# Substitutions in a minibinder for YggL

Target, the bacterial 50S ribosome-binding protein YggL: MLKTLEIHNKKKRLRKKLYLGEFAIYGFEFNCKVNTNTEEELDKFLDDIIDLVERRALVVAGGGEPENFDMFVCSSYRYGSVTEEDRNAFAKWLSNHSLVSEMTISELVDVNYGI

Starting binder, 94 residues: SERLEEEVRDPKFQARLRFAQRHVRKAADREDRELDLFVVIPGLVIRFRIRISRAGGGRATLEARARAERITESVERVEREIREALEETLRALQ

Here is the predicted structure of the unmutated complex.
């Protein structure tokens, strides 16, 4: 089945309603270990993440345990996508953070159909 | 209100909600767990401390405590929507 042809065959209005093709919205996820000994250290790390996302007009959700910490990152703009620059800024920030180890970060993924 | 309905239907909110539900699924096949989950919407952070416990007989329950930096009707509705989704995720696995 040719998925690209199916998308192009849909009317523009339907592609917009379904977030397909040129209307797709992208985000990314990251995973890491957060080497904290206290709840206060974890709260500080989360505050640092919140500062970063606010500076870039992003929003996030996730968490977990320090051993396996995940977050999904999206644009704060209603119809916006994250960019490769956003992803690269997160990767750099995480790799330089003293509490973070074992970091991985995904490619951009479709928020509707790739999660 | 109509604005709240638009927020909870926003595909980016729904994707973040599904992502948070993954953590509950990952924890559901284990012994008692505590998780820290976070959801950010523009201008607001909601932080959850989640405890998943197994009662006698092997059934798991989910308790969630939440803290929000702003409190409005929208905040309470968003918090409830997230809490209910997490609880349903655990129930569906049993």
């Amino acid at each position: 089945m040719l998925k690209t042809l199916e998308i192009h065959n849909k009317k523009k209005r339907l592609r917009k309603k379904l977030y397909l093709g040129e209307f797709a919205i992208y985000g990314f996820e990251f995973n890491c270990k957060v080497n904290t000994n206290t709840e206060e250290e974890l709260d500080k790390f989360l505050d640092d993440i919140i500062d970063l996302v606010e500076r870039r007009a992003l929003v996030v959700a996730g968490g977990g345990e320090p051993e396996n910490f995940d977050m999904f990152v999206c644009s704060s703009y209603r119809y916006g996508s994250v960019t490769e620059e956003d992803r690269n800024a997160f990767a750099k920030w995480l790799s330089n953070h003293s509490l973070v180890s074992e970091m991985t970060i995904s490619e951009l993924v479709d928020v509707n159909y790739g999660i | 209100s109509e604005r709240l309905e638009e927020e909870v239907r926003d595909p980016k909110f729904q994707a973040r909600l599904r992502f948070a539900q993954r953590h509950v699924r990952k924890a559901a096949d284990r012994e008692d767990r505590e998780l820290d989950l976070f959801v950010v919407i523009p201008g607001l952070v909601i932080r959850f401390r989640i405890r998943i416990s197994r009662a006698g007989g092997g059934r798991a329950t989910l308790e969630a405590r939440a803290r929000a930096e702003r409190i409005t009707e929208s905040v309470e509705r968003v918090e409830r929507e997230i809490r209910e989704a997490l609880e349903e995720t655990l129930r569906a696995l049993q």

The site centres on target Val59 to Gly64, a strand running into a glycine-rich loop, with Phe72, Cys74 and several acidic residues nearby. The binder's first strand pairs with this stretch, while its second helix lies across the neighbouring sheet.

All structures and outcomes here come from computational prediction, not measurement. Each variant alters the working design, the best binder so far.

## The binder's helices

Binder Lys12 rests against target Ile25, Cys74 and Ser75 and hydrogen-bonds to the backbone of Tyr77 and Arg78. What does Lys12Ile do?

Result: Predicted affinity decreases sharply. Ile12 touches only target Val59, and its side chain cannot donate hydrogen bonds, probably a key loss.

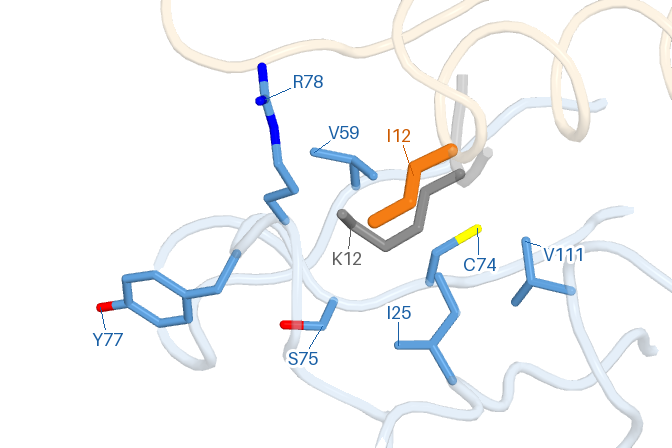
Lys12Ile, with the old side chain gray, the new one orange and target residues, including Val59, Tyr77 and Arg78, blue. Each close-up shows one of several predicted models, with close polar atoms joined by dashes; the text follows the consensus of the predictions, so the two can differ.

Binder Arg22 forms salt bridges with target Glu29 and Asp70. How does Arg22Tyr fare?

Result: This is a much poorer predicted binder. Tyr22 finds no stable partner, suggesting that a neutral ring suits this acidic patch badly.

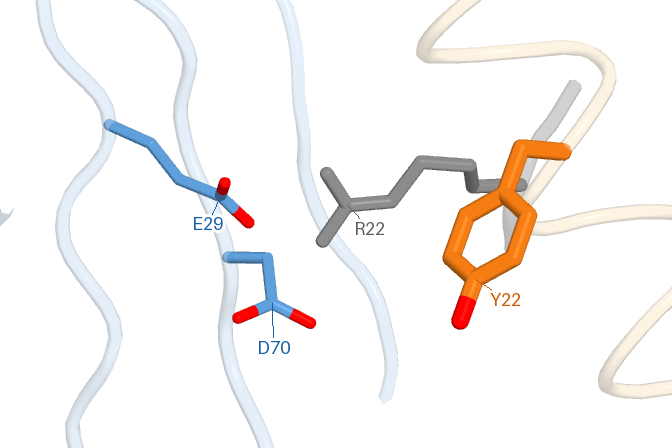
Arg22Tyr beside target Glu29 and Asp70.

Binder Glu6 pairs with target Arg78, and binder Arg18 hydrogen-bonds to target Val111's backbone. What follows from Glu6Trp with Arg18Leu?

Result: The variant underperforms in silico. Trp6 leans on target Arg78, while Leu18 loses contact. Either lost polar interaction could be responsible.

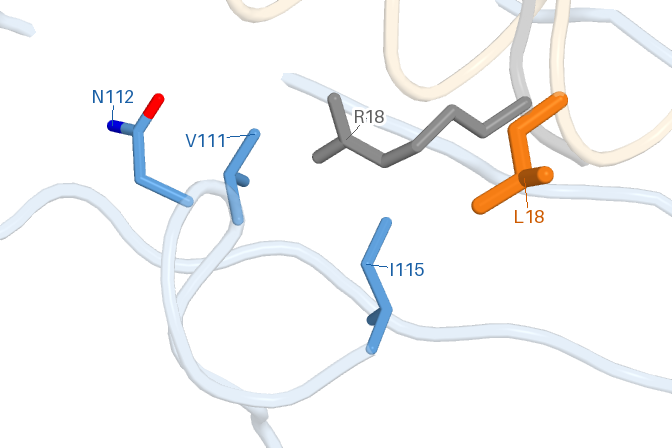
Arg18Leu near target Val111, Asn112 and Ile115.

Binder Lys12 bonds to the target's Tyr77 loop, while binder Glu34, on the first strand, grazes target Glu65. What about Lys12Gln with Glu34Arg?

Result: The pair is predicted to be tolerated, without gain, and is not kept. Gln12 bonds to the backbone of target Tyr77, Arg78 and Gly80, so hydrogen bonding may matter more here than charge. Arg34 remains peripheral.

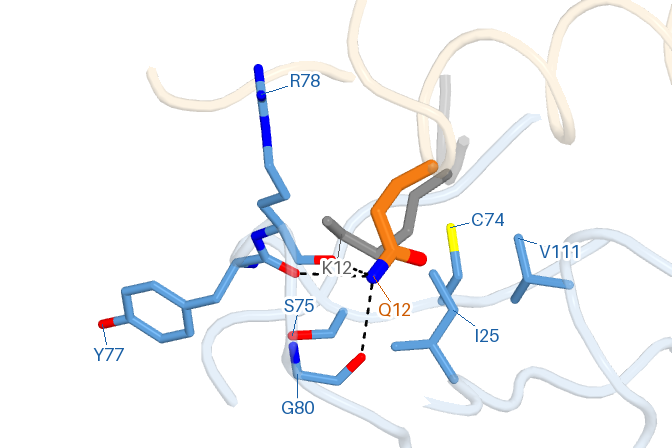
Lys12Gln with target Tyr77, Arg78 and Gly80.

## The paired strands

Binder Val40 touches target Val59 and pairs backbones with Val60; binder loop residue Asp29 has no lasting contact. How do Asp29Pro and Val40Thr perform together?

Result: Predicted affinity increases, and both enter the working design. Thr40 keeps the pairing and adds a hydrogen bond to target Val60's backbone. Its hydroxyl plausibly suits the strand edge, though Pro29 could help by stiffening its loop.

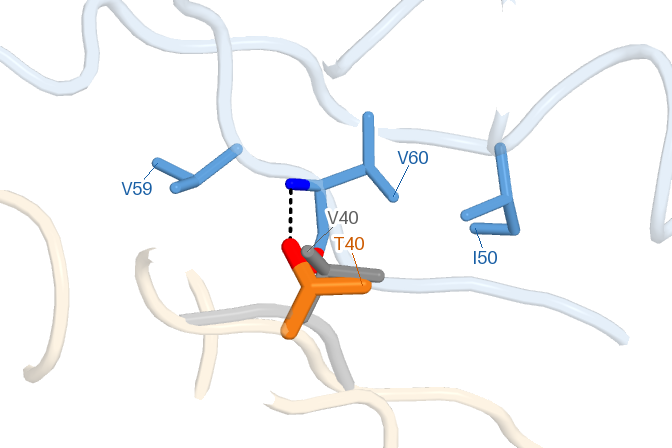
Val40Thr beside target Ile50, Val59 and Val60.

## The sheet face and its surroundings

Binder Arg16 lies over target Val59, Val60, Ala61 and Cys74; binder Phe19 covers a patch including target Gly62, Met71 and Phe72. What do Arg16Lys and Phe19Leu do?

Result: They are expected to reduce affinity. Lys16 retains target Val59 and Ala61, and Leu19 only Phe72. The smaller side chains probably cover too little surface.

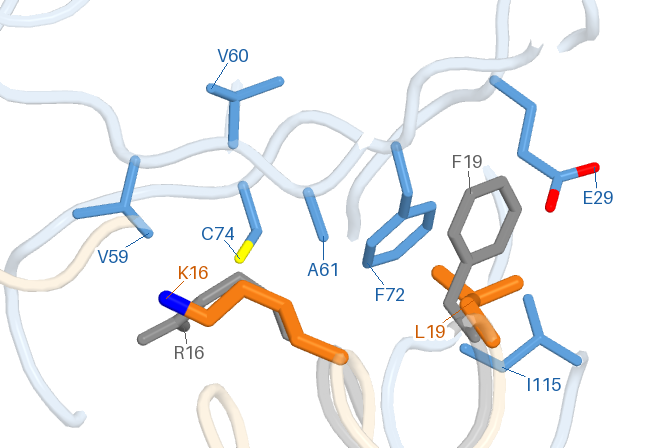
Phe19Leu and Arg16Lys over target Val59, Ala61 and Phe72.

Binder Arg16 spans the target's Val59 strand, and binder Leu35 meets target Gly64. How does Arg16Thr with Leu35Ala compare?

Result: It underperforms badly in silico. Ala35 still meets target Gly64, but Thr16 only brushes Ala61. Lost reach may explain this, although neither substitution is isolated.

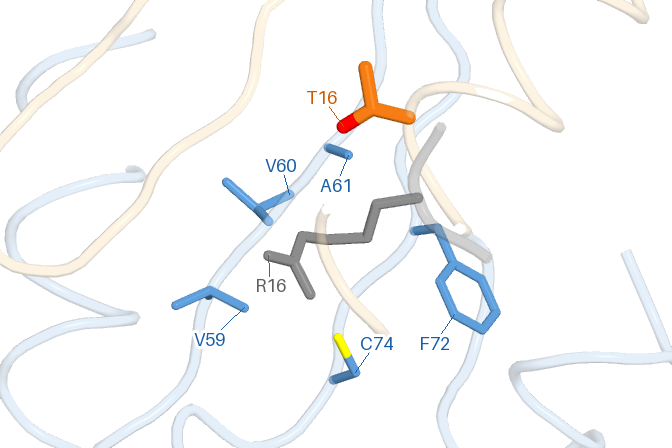
Arg16Thr with target Val59, Ala61 and Cys74.

Binder Ala15, on the second helix, touches target Val111. What happens with Ala15Trp?

Result: Predicted affinity decreases. Trp15 spreads across target Val59 to Ala61, Phe72 and Cys74, but binder Lys12 and Arg16 lose contacts. The ring appears to crowd its neighbours.

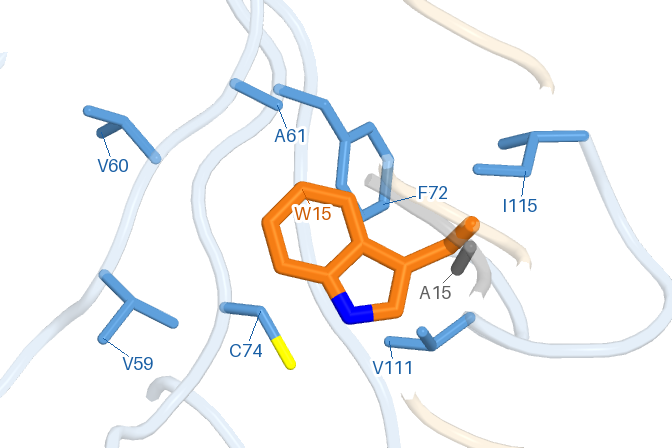
Ala15Trp among target Val59, Phe72, Cys74 and Val111.

Binder Phe19 sits against target Glu29, Gly62 and Phe72, among others. What is the effect of Phe19Trp?

Result: Predicted affinity is essentially unchanged, and Phe19 stays. Trp19 keeps most of the packing and hydrogen-bonds to target Glu29, while binder Lys26 loses its bridge to target Asp70. Either aromatic ring seems to fit.

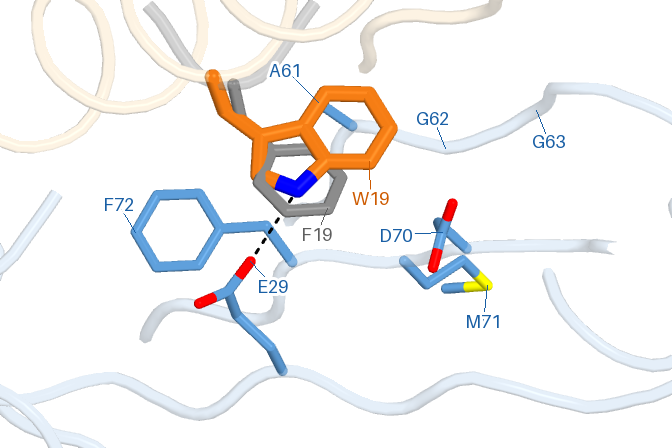
Phe19Trp against target Glu29, Met71 and Phe72.

Binder Ala15 meets target Val111, next to binder Arg16 on the target's Val59 strand. What comes of Ala15Gln with Arg16Tyr?

Result: The combination is predicted to be severely damaging. Gln15 reaches target Val111 and Ile115, and Tyr16 keeps most of arginine's contacts. Binder Lys12 and Arg18 lose bonds to target Arg78 and Val111 respectively, perhaps because added bulk shifts the helix.

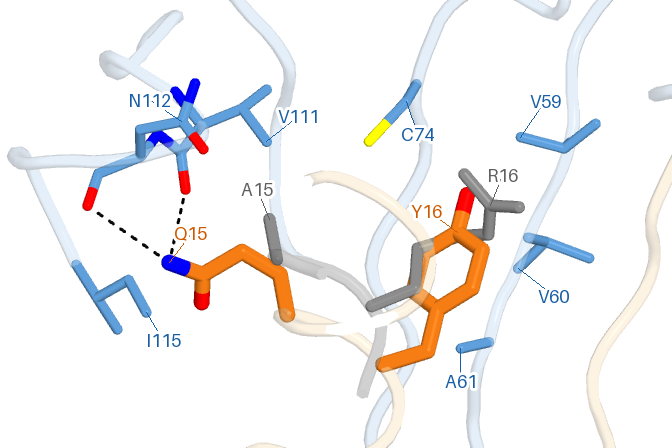
Arg16Tyr and Ala15Gln near target Val59, Cys74 and Val111.

Binder Lys12 grips the target's Tyr77 loop, and binder Asp36 pairs backbones with target Gly64. How does Lys12Gln with Asp36Phe fare?

Result: It roughly matches the working design in silico and is set aside. Gln12 again bonds to the loop, and Phe36 adds packing that includes target Leu42, Leu46 and Phe69. The contacts do not explain why no gain follows.

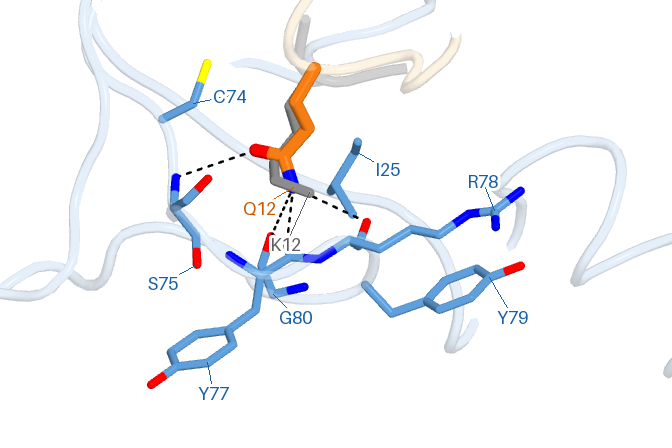
Lys12Gln beside target Ile25, Tyr77, Arg78 and Gly80.

Binder Arg16 covers target Val59 to Ala61, while binder Arg22 bridges to target Glu29. What about Arg16Ile with Arg22His?

Result: Predicted affinity decreases steeply. Ile16 holds only target Ala61, His22 disengages, and binder Lys12 loses its loop hydrogen bonds. Shorter reach and lost charge may both contribute.

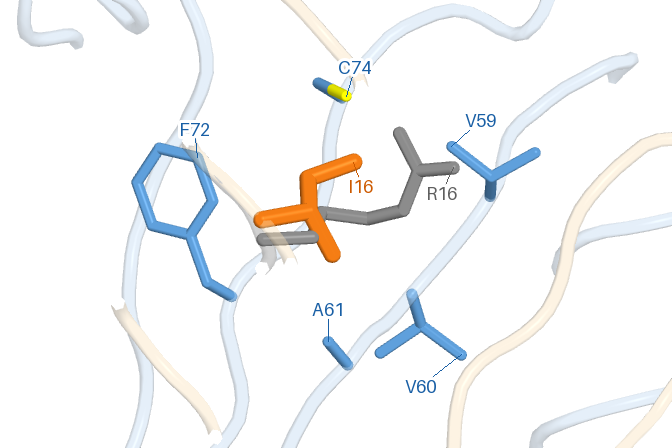
Arg16Ile with target Val59, Ala61 and Cys74.

Binder Arg16 and the binder's loop residue Pro42 both touch target Val59. What do Arg16Lys and Pro42Glu do together?

Result: They make a poorer predicted binder. Lys16 keeps arginine's contacts this time and adds target Phe72, whereas Glu42 loses contact. That points toward Pro42Glu without clearing lysine.

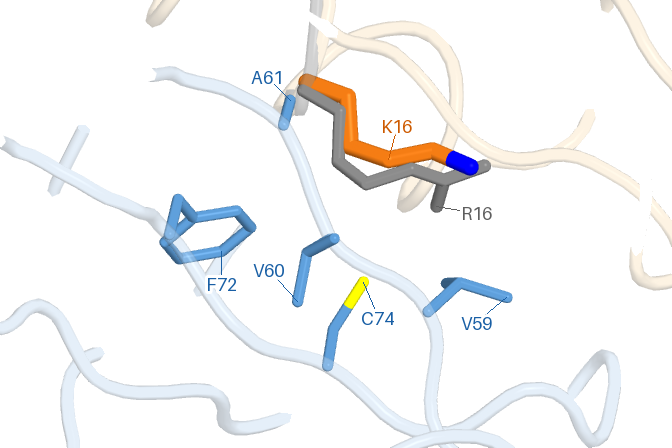
Arg16Lys over target Val59, Phe72 and Cys74.

Binder Arg16 lies along the target's Val59 strand, and binder Arg33 bridges to target Glu65. How does Arg16Met with Arg33Val compare?

Result: Predicted affinity holds about level, and neither is adopted. Met16 still covers target Val59 to Ala61, while Val33 scarcely reaches Glu65. Position 16 may depend more on a long, flexible chain than on charge.

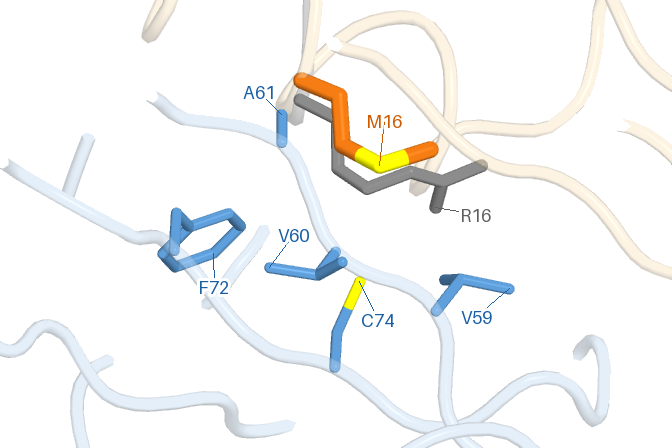
Arg16Met along target Val59, Val60 and Ala61.

Binder Arg16 reaches target Cys74 as well as that strand. What does Arg16Asn do alone?

Result: It is expected to reduce affinity. Asn16 contacts only target Ala61 and is probably too short and polar for this nonpolar surface.

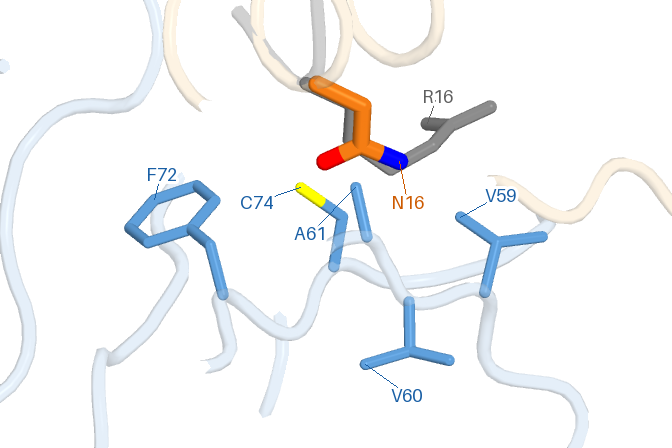
Arg16Asn near target Val59, Ala61 and Cys74.

Binder Arg16 occupies the same nonpolar patch, while binder Arg70 bridges from a loop to target Asp51 and Glu54. What follows from Arg16Trp with Arg70Met?

Result: A far poorer predicted binder emerges. Trp16 meets only target Ala61, and Met70 has no stable partner. An ill-fitting ring, the lost salt bridges or both could be responsible.

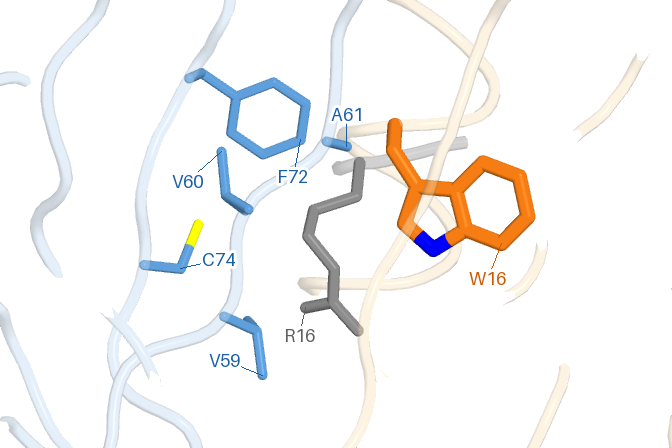
Arg16Trp beside target Ala61, Phe72 and Cys74.

## The strand edge and nearby loops

Binder Ile41, on the first strand, only skims target Val59. What happens with Ile41Leu?

Result: The variant outperforms in silico and becomes the working design. Leu41 is equally peripheral, so its own contacts offer no explanation. Binder Asp10 gains bonds to target Tyr19 and Arg78 while binder Arg18 loses its hydrogen bonds to the target, possibly reflecting a subtle repositioning.

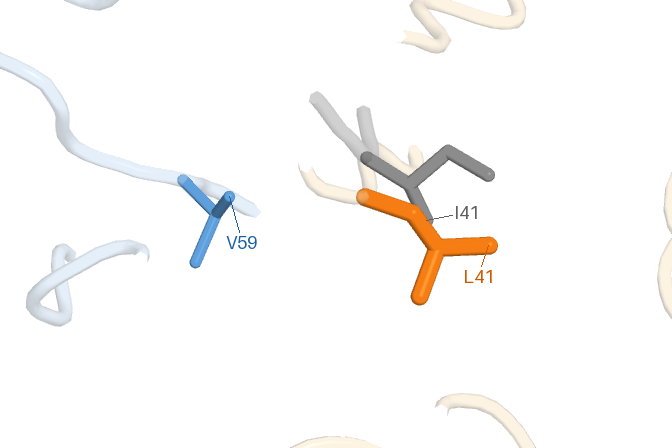
Ile41Leu next to target Val59.

On the second helix, binder Pro11 rests on target Tyr19, and binder His23 hydrogen-bonds to target Asp70 and Gly63's backbone. How do Pro11Glu and His23Arg perform together?

Result: They are expected to enhance affinity, and both are kept. Arg23 forms a salt bridge with target Asp70, bonds to the backbone of Gly63 and Asn68, and touches Gly64. Glu11 merely grazes target Asn112. Arginine's reach and charge are the likelier cause, though neither substitution is tested alone.

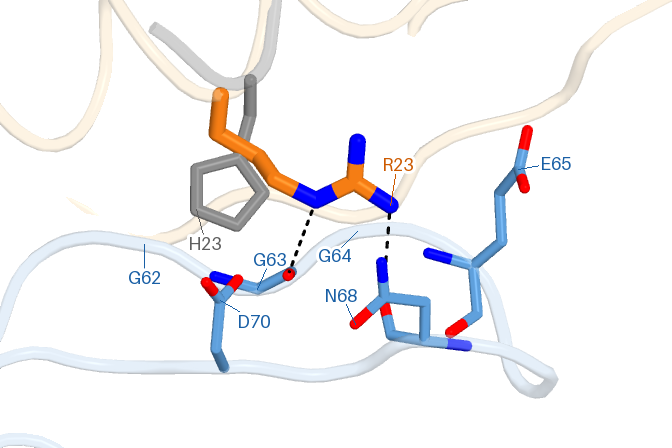
His23Arg with target Gly63, Gly64, Asn68 and Asp70.

## The whole interface

The best design carries Pro11Glu, His23Arg, Asp29Pro, Val40Thr and Ile41Leu. It is a far better predicted binder than the start, with a confidently modelled interface.

Final sequence: SERLEEEVRDEKFQARLRFAQRRVRKAAPREDRELDLFVTLPGLVIRFRIRISRAGGGRATLEARARAERITESVERVEREIREALEETLRALQ

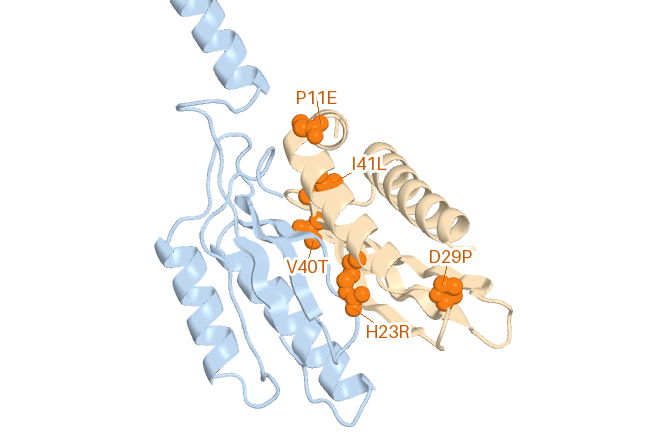
The final complex, with the target pale blue, the binder pale orange and side chains that differ from the start as orange spheres.

The predictions favor a binder strand whose positions 36, 38 and 40 pair with the backbone of target Gly64, Gly62 and Val60, with threonine at 40 offering an extra hydrogen bond. On the binder helix, they favor a long hydrogen-bond donor at 12, a small residue at 15, a long unbranched chain such as arginine or methionine at 16, and an aromatic ring at 19. Arginine appears to suit 22 and 23, near the target's acidic residues, although binder Arg22 has no steady contact in the final model.

They disfavor isoleucine at 12, bulk at 15, short, branched or aromatic residues at 16, and tyrosine at 22, with the caution that much of the evidence for 16 comes from paired substitutions. Extra hydrophobic contact alone is not a reliable route to higher predicted affinity.